Mutating a minibinder against a CheW-like protein

The target is a CheW-like domain-containing protein from Pseudomonadota.

Target sequence: MSSSAIQALDALERRFLEEALEAPVQNLERMKWVGTCLGIAGVPLLIGEGELEEIIETPNVMSIPGTKPWVLGVGSHMGGLIPIISGDVFFRKRPYAGRVRDYCMVLRRPGFYFGITLSGLERDMKFPLESRDMETAVDPDFADYTLGGFADGNRFLAVLDIDKLITDGDLSNAAANDPDSPEDQDNDQD

Starting binder sequence: MERLRENIRLLFKLAGLEDVFEEGFEEFKKIKKKYPNMSLEEIAKLVIALIALSRKRKEAREN

In silico complex, binder last:
Amino acid sequence: MSSSAIQALDALERRFLEEALEAPVQNLERMKWVGTCLGIAGVPLLIGEGELEEIIETPNVMSIPGTKPWVLGVGSHMGGLIPIISGDVFFRKRPYAGRVRDYCMVLRRPGFYFGITLSGLERDMKFPLESRDMETAVDPDFADYTLGGFADGNRFLAVLDIDKLITDGDLSNAAANDPDSPEDQDNDQD
Amino acid sequence: MERLRENIRLLFKLAGLEDVFEEGFEEFKKIKKKYPNMSLEEIAKLVIALIALSRKRKEAREN
């Protein structure tokens, strides 16, 4: 994924929020954030409308030698190859002893087409855009990959930022094989 | 074909072998043509494993 494209999207969202803050109140109440609530490693999260390509049953995977611990392997989907990532291992950075999760979400960006396993799948949700909360604490293992969130009853649902997942995580980091890269080397540490 | 190439490149990247993706993808295509009933997953695993073994053997000989 191009960092200039990510920067452009971030700049657009920031400008939109700034303009919304200067708009009359009734216009702010008409703006909605729309997305889907799902779970990864037992943590409920939101993913924005249009960012989720699809939800699929986790395919049978074939392990690939030399891949990072969070790569379950490669499966088949729609006649093509798809790497499957363990959401449990990727975010918690430790081995996961549970059963392979039944479902994964498929994400697509330039140069990236993969599935991430889900611990749960709820429903589509909408929130007033002005209610996006940038201050409430998020599970530390997810904080680097989220951008604010929304209150839903007695829960706080952080919004998963797919572009951060791809650019700031091990998925896109060419230096992931660099000896200085944390936790993605073949070592016994979690 | 372009989608398959992109997907294979991602697999090489995840395996730490992106620097040899071009050679690896040519080998992938040769095996796919020679063994048309072998699954894409099996071919990808085979090519990546062979390249990884080749690197390990070369490294040991030079050390």

Nothing here is measured in a lab: every structure and every effect is a computed prediction.

Mutant 1, arginine in place of the binder's Leu14 — predicted effect: strongly unfavorable for binding. In the starting design, the initial baseline, this helix 1 leucine rests against the target's Trp70, Val71 and Pro83. With arginine, the binder has no reliable placement, probably because a charge is poorly tolerated on that hydrophobic patch. The mutation is dropped.

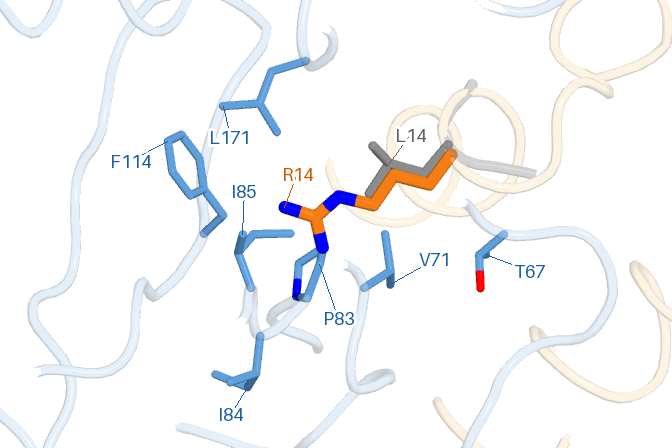
Arginine in place of Leu14, overlaid on the baseline pose near target Val71, Pro83 and Ile85, with the old side chain gray, the new one orange and target residues blue. Throughout, dashed lines are the polar contacts of just the one model drawn; some don't hold up in repeat predictions, and the text doesn't count them.

If the binder is given aspartate in place of Glu6, threonine in place of Ala15 and histidine in place of Leu40, it is predicted to bind far worse. In the baseline, Glu6 hydrogen-bonds to the backbone of target Gly111, Ala15 grazes the target loop from Ile64 to Thr67, and Leu40, on helix 3, meets target Leu81. Mutant 2 finds no convincing pose and is discarded. Shorter reach, crowding or added polarity could each be responsible.

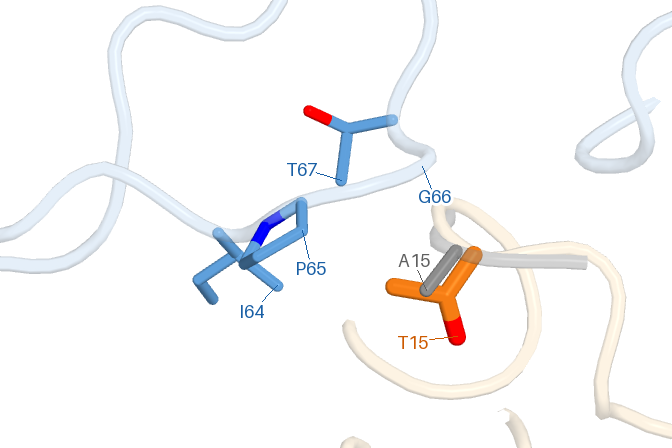
Threonine in place of Ala15, beside target Ile64, Pro65, Gly66 and Thr67.

Quick pass on mutant 3, with serine in place of Leu10, tyrosine in place of Leu11 and isoleucine in place of Glu42: it seems to hurt predicted binding badly. The two helix 1 leucines cover target Val74, Pro83 and Phe112 between them, while Glu42 touches target Met62. The mutant cannot be placed with confidence. Serine plausibly gives up hydrophobic packing and tyrosine may be too large, though neither is tested alone. The baseline stands.

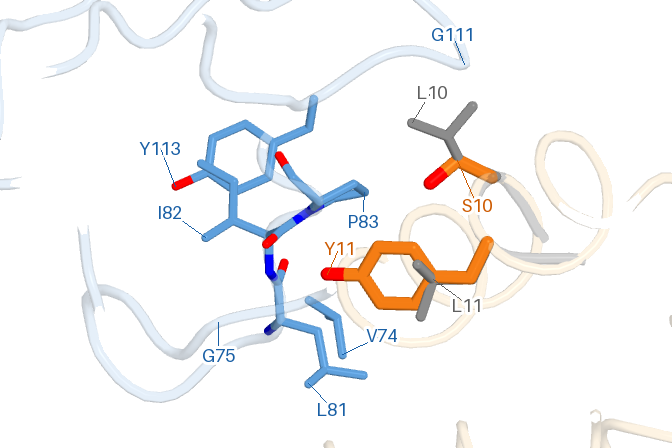
Tyrosine in place of Leu11 and serine in place of Leu10, overlaid on the baseline pose near target Val74, Pro83 and Tyr113.

Mutant 4, phenylalanine in place of Leu11, arginine in place of Gly16 and leucine in place of Lys45 — predicted effect: strongly unfavorable for binding. In the baseline, Leu11 fits against target Val74 and Pro83, Lys45 lies along target Met62, and Gly16 sits in a loop with no lasting target contact. No dependable pose emerges, and nothing is kept. Another aromatic at position 11 suggests limited room, but losing the loop's flexible glycine or the lysine could matter too.

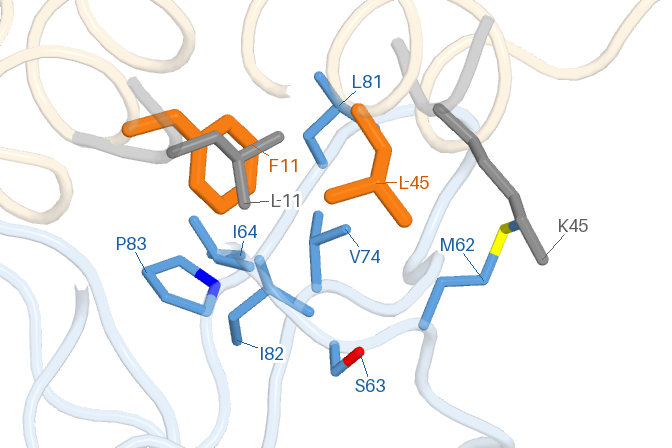
Phenylalanine in place of Leu11 and leucine in place of Lys45, with target Met62, Val74 and Pro83.

Given valine in place of Ala44 and arginine in place of Lys45, the binder is expected to bind better. Both sit on helix 3. Alanine only brushes target Leu81, whereas the larger valine packs against it. Arginine keeps the contact with target Met62 and adds hydrogen bonds to the backbone and side chain of target Ser63, although the binder's Glu41 stops packing against target Ser76. Either mutation could supply the gain. Mutant 5 becomes the baseline.

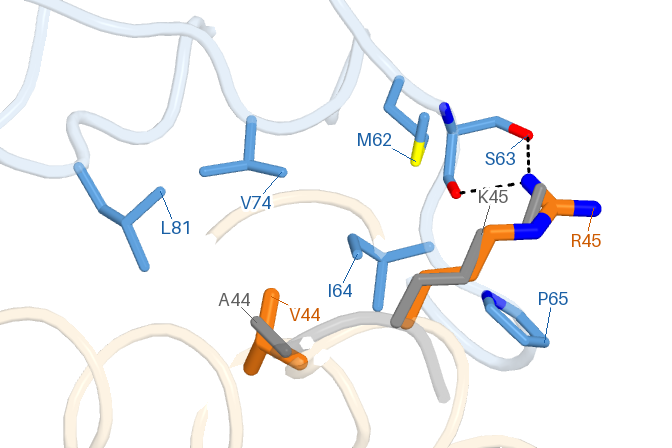
Arginine in place of Lys45 and valine in place of Ala44, with target Met62, Ser63 and Leu81.

Quick pass on mutant 6, proline in place of Asn7: it seems to help predicted binding. This helix 1 position trades a hydrogen bond to the backbone of target Leu81 for packing against target Leu81 and Tyr113. Nearby, the binder's Glu6 gains a salt bridge to target Arg108, and its Arg3 no longer sits close to that like charge. Binder Leu10 reaches target Phe114, Leu4 moves from target Leu81 to Gly80, and Leu14 loses target Pro83. Proline usually strains a helix, but here its nonpolar ring and the better charge pairing appear to outweigh that cost. The mutation joins the baseline.

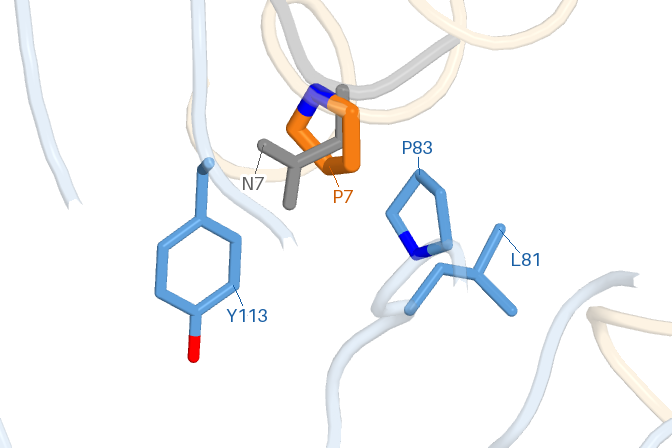
Proline in place of Asn7, with target Leu81, Pro83 and Tyr113.

Mutant 7, phenylalanine in place of Leu10, isoleucine in place of Leu11 and lysine in place of Arg45 — predicted effect: unfavorable for binding. Phenylalanine adds contact with target Tyr113, and isoleucine with target Ile64 and Leu81. However, lysine bonds only to the backbone of target Ser63, and the binder's Glu6 loses its hold on target Gly111. The polar losses may outweigh the extra packing. The baseline is unchanged.

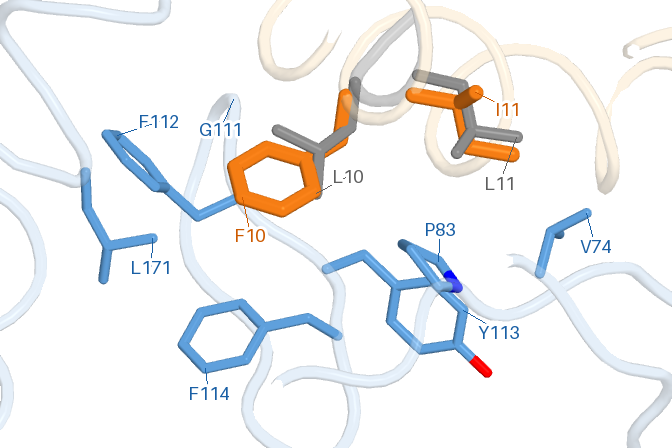
Phenylalanine in place of Leu10 and isoleucine in place of Leu11, with target Val74, Pro83, Phe112 and Tyr113.

If the binder is given glutamate in place of Pro7, methionine in place of Lys13 and lysine in place of Arg45, it is predicted to bind about the same. The pose shifts in mutant 8. Glutamate restores the hydrogen bond to the backbone of target Leu81, and methionine settles against target Phe112 and Ala175, which Lys13 only skims. Meanwhile, position 45 loses its bonds to target Ser63, and binder Glu6 its bonds to target Arg108 and Gly111. Gains and losses seem to cancel, and the mutations are not kept.

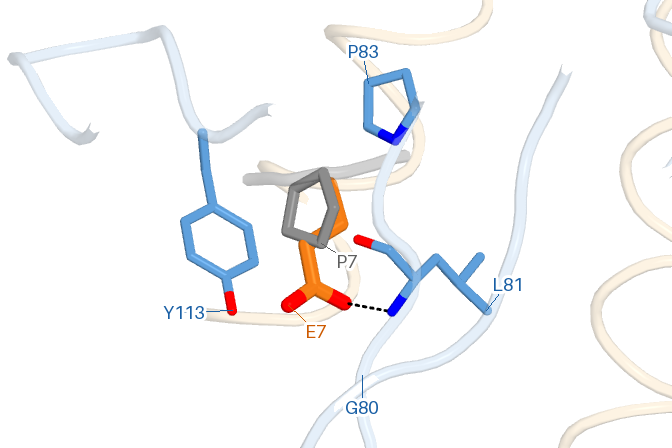
Glutamate in place of Pro7, with target Gly80, Leu81, Pro83 and Tyr113.

Quick pass on mutant 9, with threonine in place of Ile8, asparagine in place of Glu41 and leucine in place of Ala49: it seems to hurt predicted binding severely. In the baseline, Glu41 lies across target Met62, Val74, Gly75 and Leu81 and hydrogen-bonds to target Ser76. Ile8 meets target Leu81, and Ala49 just reaches target Pro65. The mutant has no trustworthy pose and is set aside. Asparagine may be too short to replace glutamate, though the other mutations could share the blame.

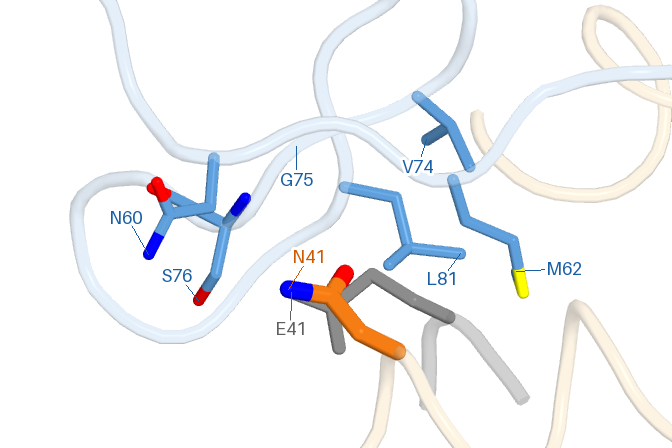
Asparagine in place of Glu41, with target Met62, Val74, Gly75, Ser76 and Leu81.

Mutant 10, aspartate in place of Glu41, leucine in place of Arg45 and lysine in place of Ile48 — predicted effect: strongly unfavorable for binding. Aspartate keeps the charge but makes no stable target contact, which suggests that reach matters at position 41. Leucine retains target Met62, but its side chain cannot hydrogen-bond to target Ser63. Lysine still meets target Ile64 and Pro65, bringing a charge to a nonpolar spot. None of these helix 3 mutations is carried forward.

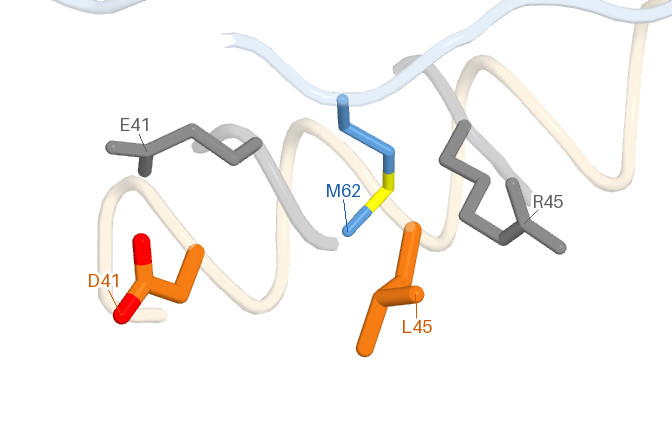
Aspartate in place of Glu41 and leucine in place of Arg45, near target Met62, with the baseline binder overlaid on the new pose.

Given phenylalanine in place of Leu14 and arginine in place of Lys30, the binder is expected to bind much as before. The ring keeps target Trp70 and Val71 and extends to target Thr67, Ile85 and Leu171, while the residue's backbone hydrogen-bonds to that of target Lys68. Position 30, on helix 2, has no persistent target contact either way, and binder Val44 loses target Leu81. The contacts do not clearly explain why broader packing brings no gain. Mutant 11 is not adopted.

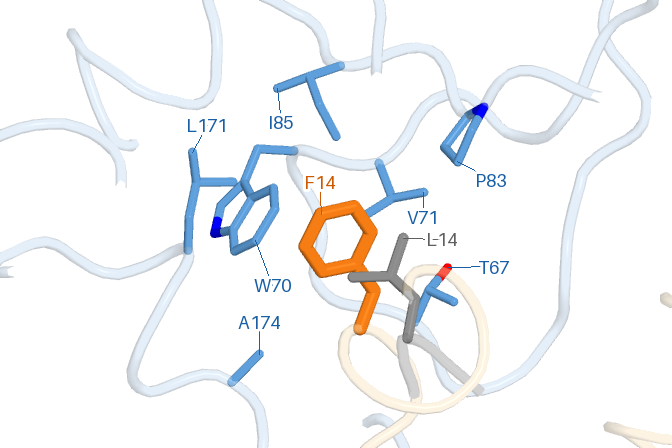
Phenylalanine in place of Leu14, with target Thr67, Trp70, Val71, Ile85 and Leu171.

Quick pass on mutant 12, with leucine in place of Pro7 and lysine in place of both Leu10 and Leu11: it seems to hurt predicted binding greatly. The baseline residues cover a hydrophobic stretch that includes target Val74, Leu81, Pro83 and Phe112. No credible pose remains, plausibly because burying two charges there is costly, although losing the proline may contribute. The baseline holds.

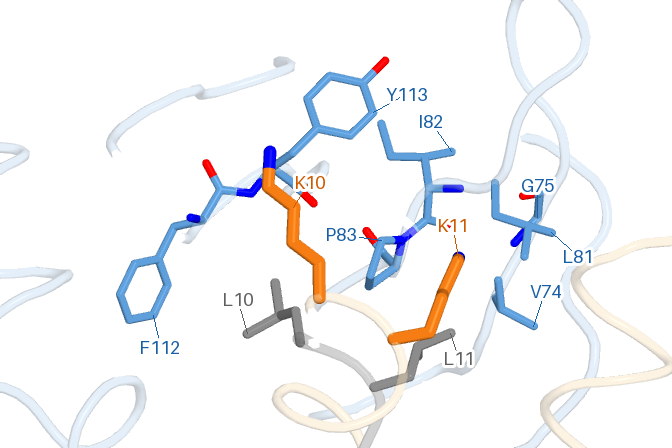
Lysine in place of both Leu10 and Leu11, overlaid on the baseline pose near target Val74, Pro83 and Phe112.

Mutant 13, leucine in place of Lys13, threonine in place of Leu40 and lysine in place of Arg45 — predicted effect: strongly unfavorable for binding. Position 13 stays at the fringe, threonine still touches target Leu81, and lysine keeps the hydrogen bonds to target Ser63. The binder's Leu4, Glu41 and Val44 lose packing against target Gly80, Gly75 and Leu81, respectively. These modest changes do not account for so large a drop. The mutant is discarded.

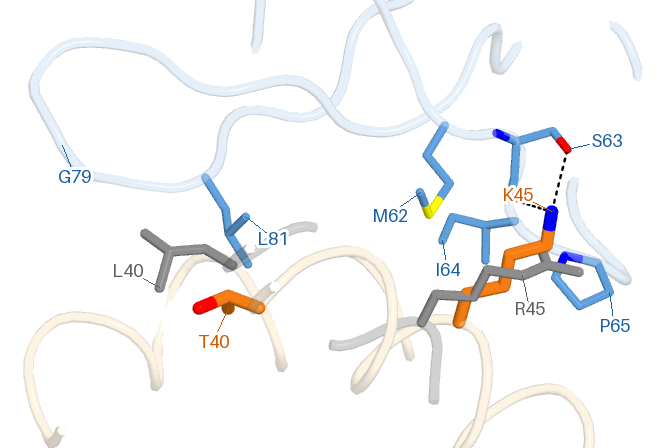
Lysine in place of Arg45 and threonine in place of Leu40, with target Met62, Ser63, Pro65 and Leu81.

If the binder is given only arginine in place of Lys13, its predicted binding is about the same. Both side chains are long and positive, and both merely graze the target around Phe112, Ala174 and Ala175, which fits the lack of effect. Mutant 14 leaves the baseline as it is.

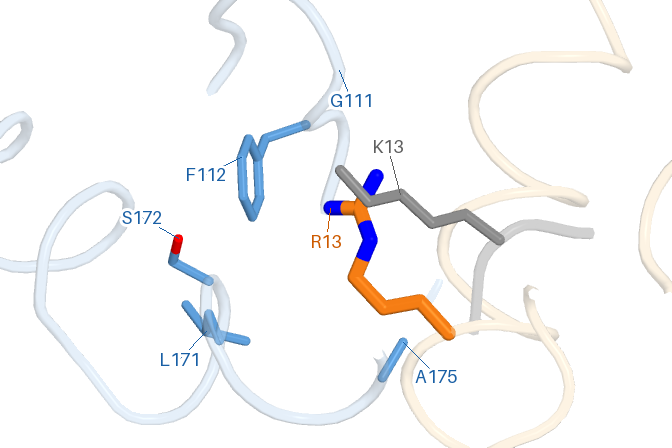
Arginine in place of Lys13, with target Gly111, Phe112, Leu171 and Ala175.

Quick pass on mutant 15, with arginine in place of Lys13, phenylalanine in place of Leu14 and serine in place of Ile51: it seems to help predicted binding. Arginine now packs against target Ala174, and phenylalanine repeats the broader contacts of mutant 11. The binder's Leu4 gains target Leu81, and its Leu11 gains target Ile64. Position 51, on helix 3, has no stable target contact before or after. Since the mutations at 13 and 14 each appear in a neutral mutant, the gain may come from their pairing or from an indirect effect of the serine. All three are kept.

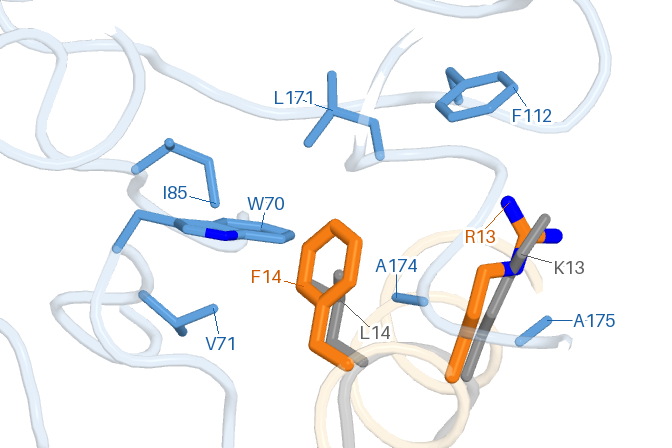
Phenylalanine in place of Leu14 and arginine in place of Lys13, with target Trp70, Val71, Ile85, Leu171 and Ala174.

Mutant 15 is the best design overall, carrying Pro7, Arg13, Phe14, Val44, Arg45 and Ser51. Its modelled interface is confident, and it is predicted to bind far better than the starting design.

Final binder sequence: MERLREPIRLLFRFAGLEDVFEEGFEEFKKIKKKYPNMSLEEIVRLVIALSALSRKRKEAREN

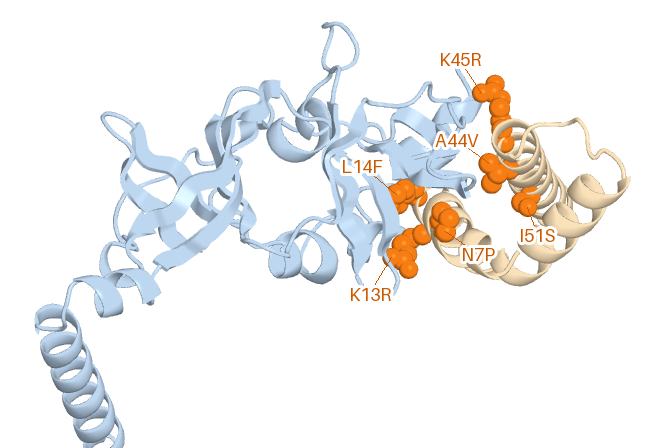
The whole final complex, with the target pale blue, the binder pale orange and the side chains that differ from the start as orange spheres.

The predictions favor a binder that covers this target's hydrophobic surface with helices 1 and 3 and adds hydrogen bonds from long polar side chains. On helix 1, that means proline at 7 and isoleucine at 8 against target Leu81, leucines at 10 and 11 around target Pro83, and leucine or phenylalanine at 14 against target Trp70 and Val71. Phenylalanine comes out ahead only alongside the binder's Arg13 and Ser51. Glutamate at 6 ties this helix to target Arg108 and the Gly111 backbone.

On helix 3, the predictions favor nonpolar residues at 40 and 44 by target Leu81 and at 48 by target Ile64, with glutamate at 41 reaching target Ser76 and arginine at 45 reaching target Ser63. The clearest thing to avoid is arginine at 14. On evidence from combined mutations only, they also disfavor polar or charged residues at 10, 11, 40 and 48, aromatics at 11, shorter side chains at 6 and 41, and leucine at 45.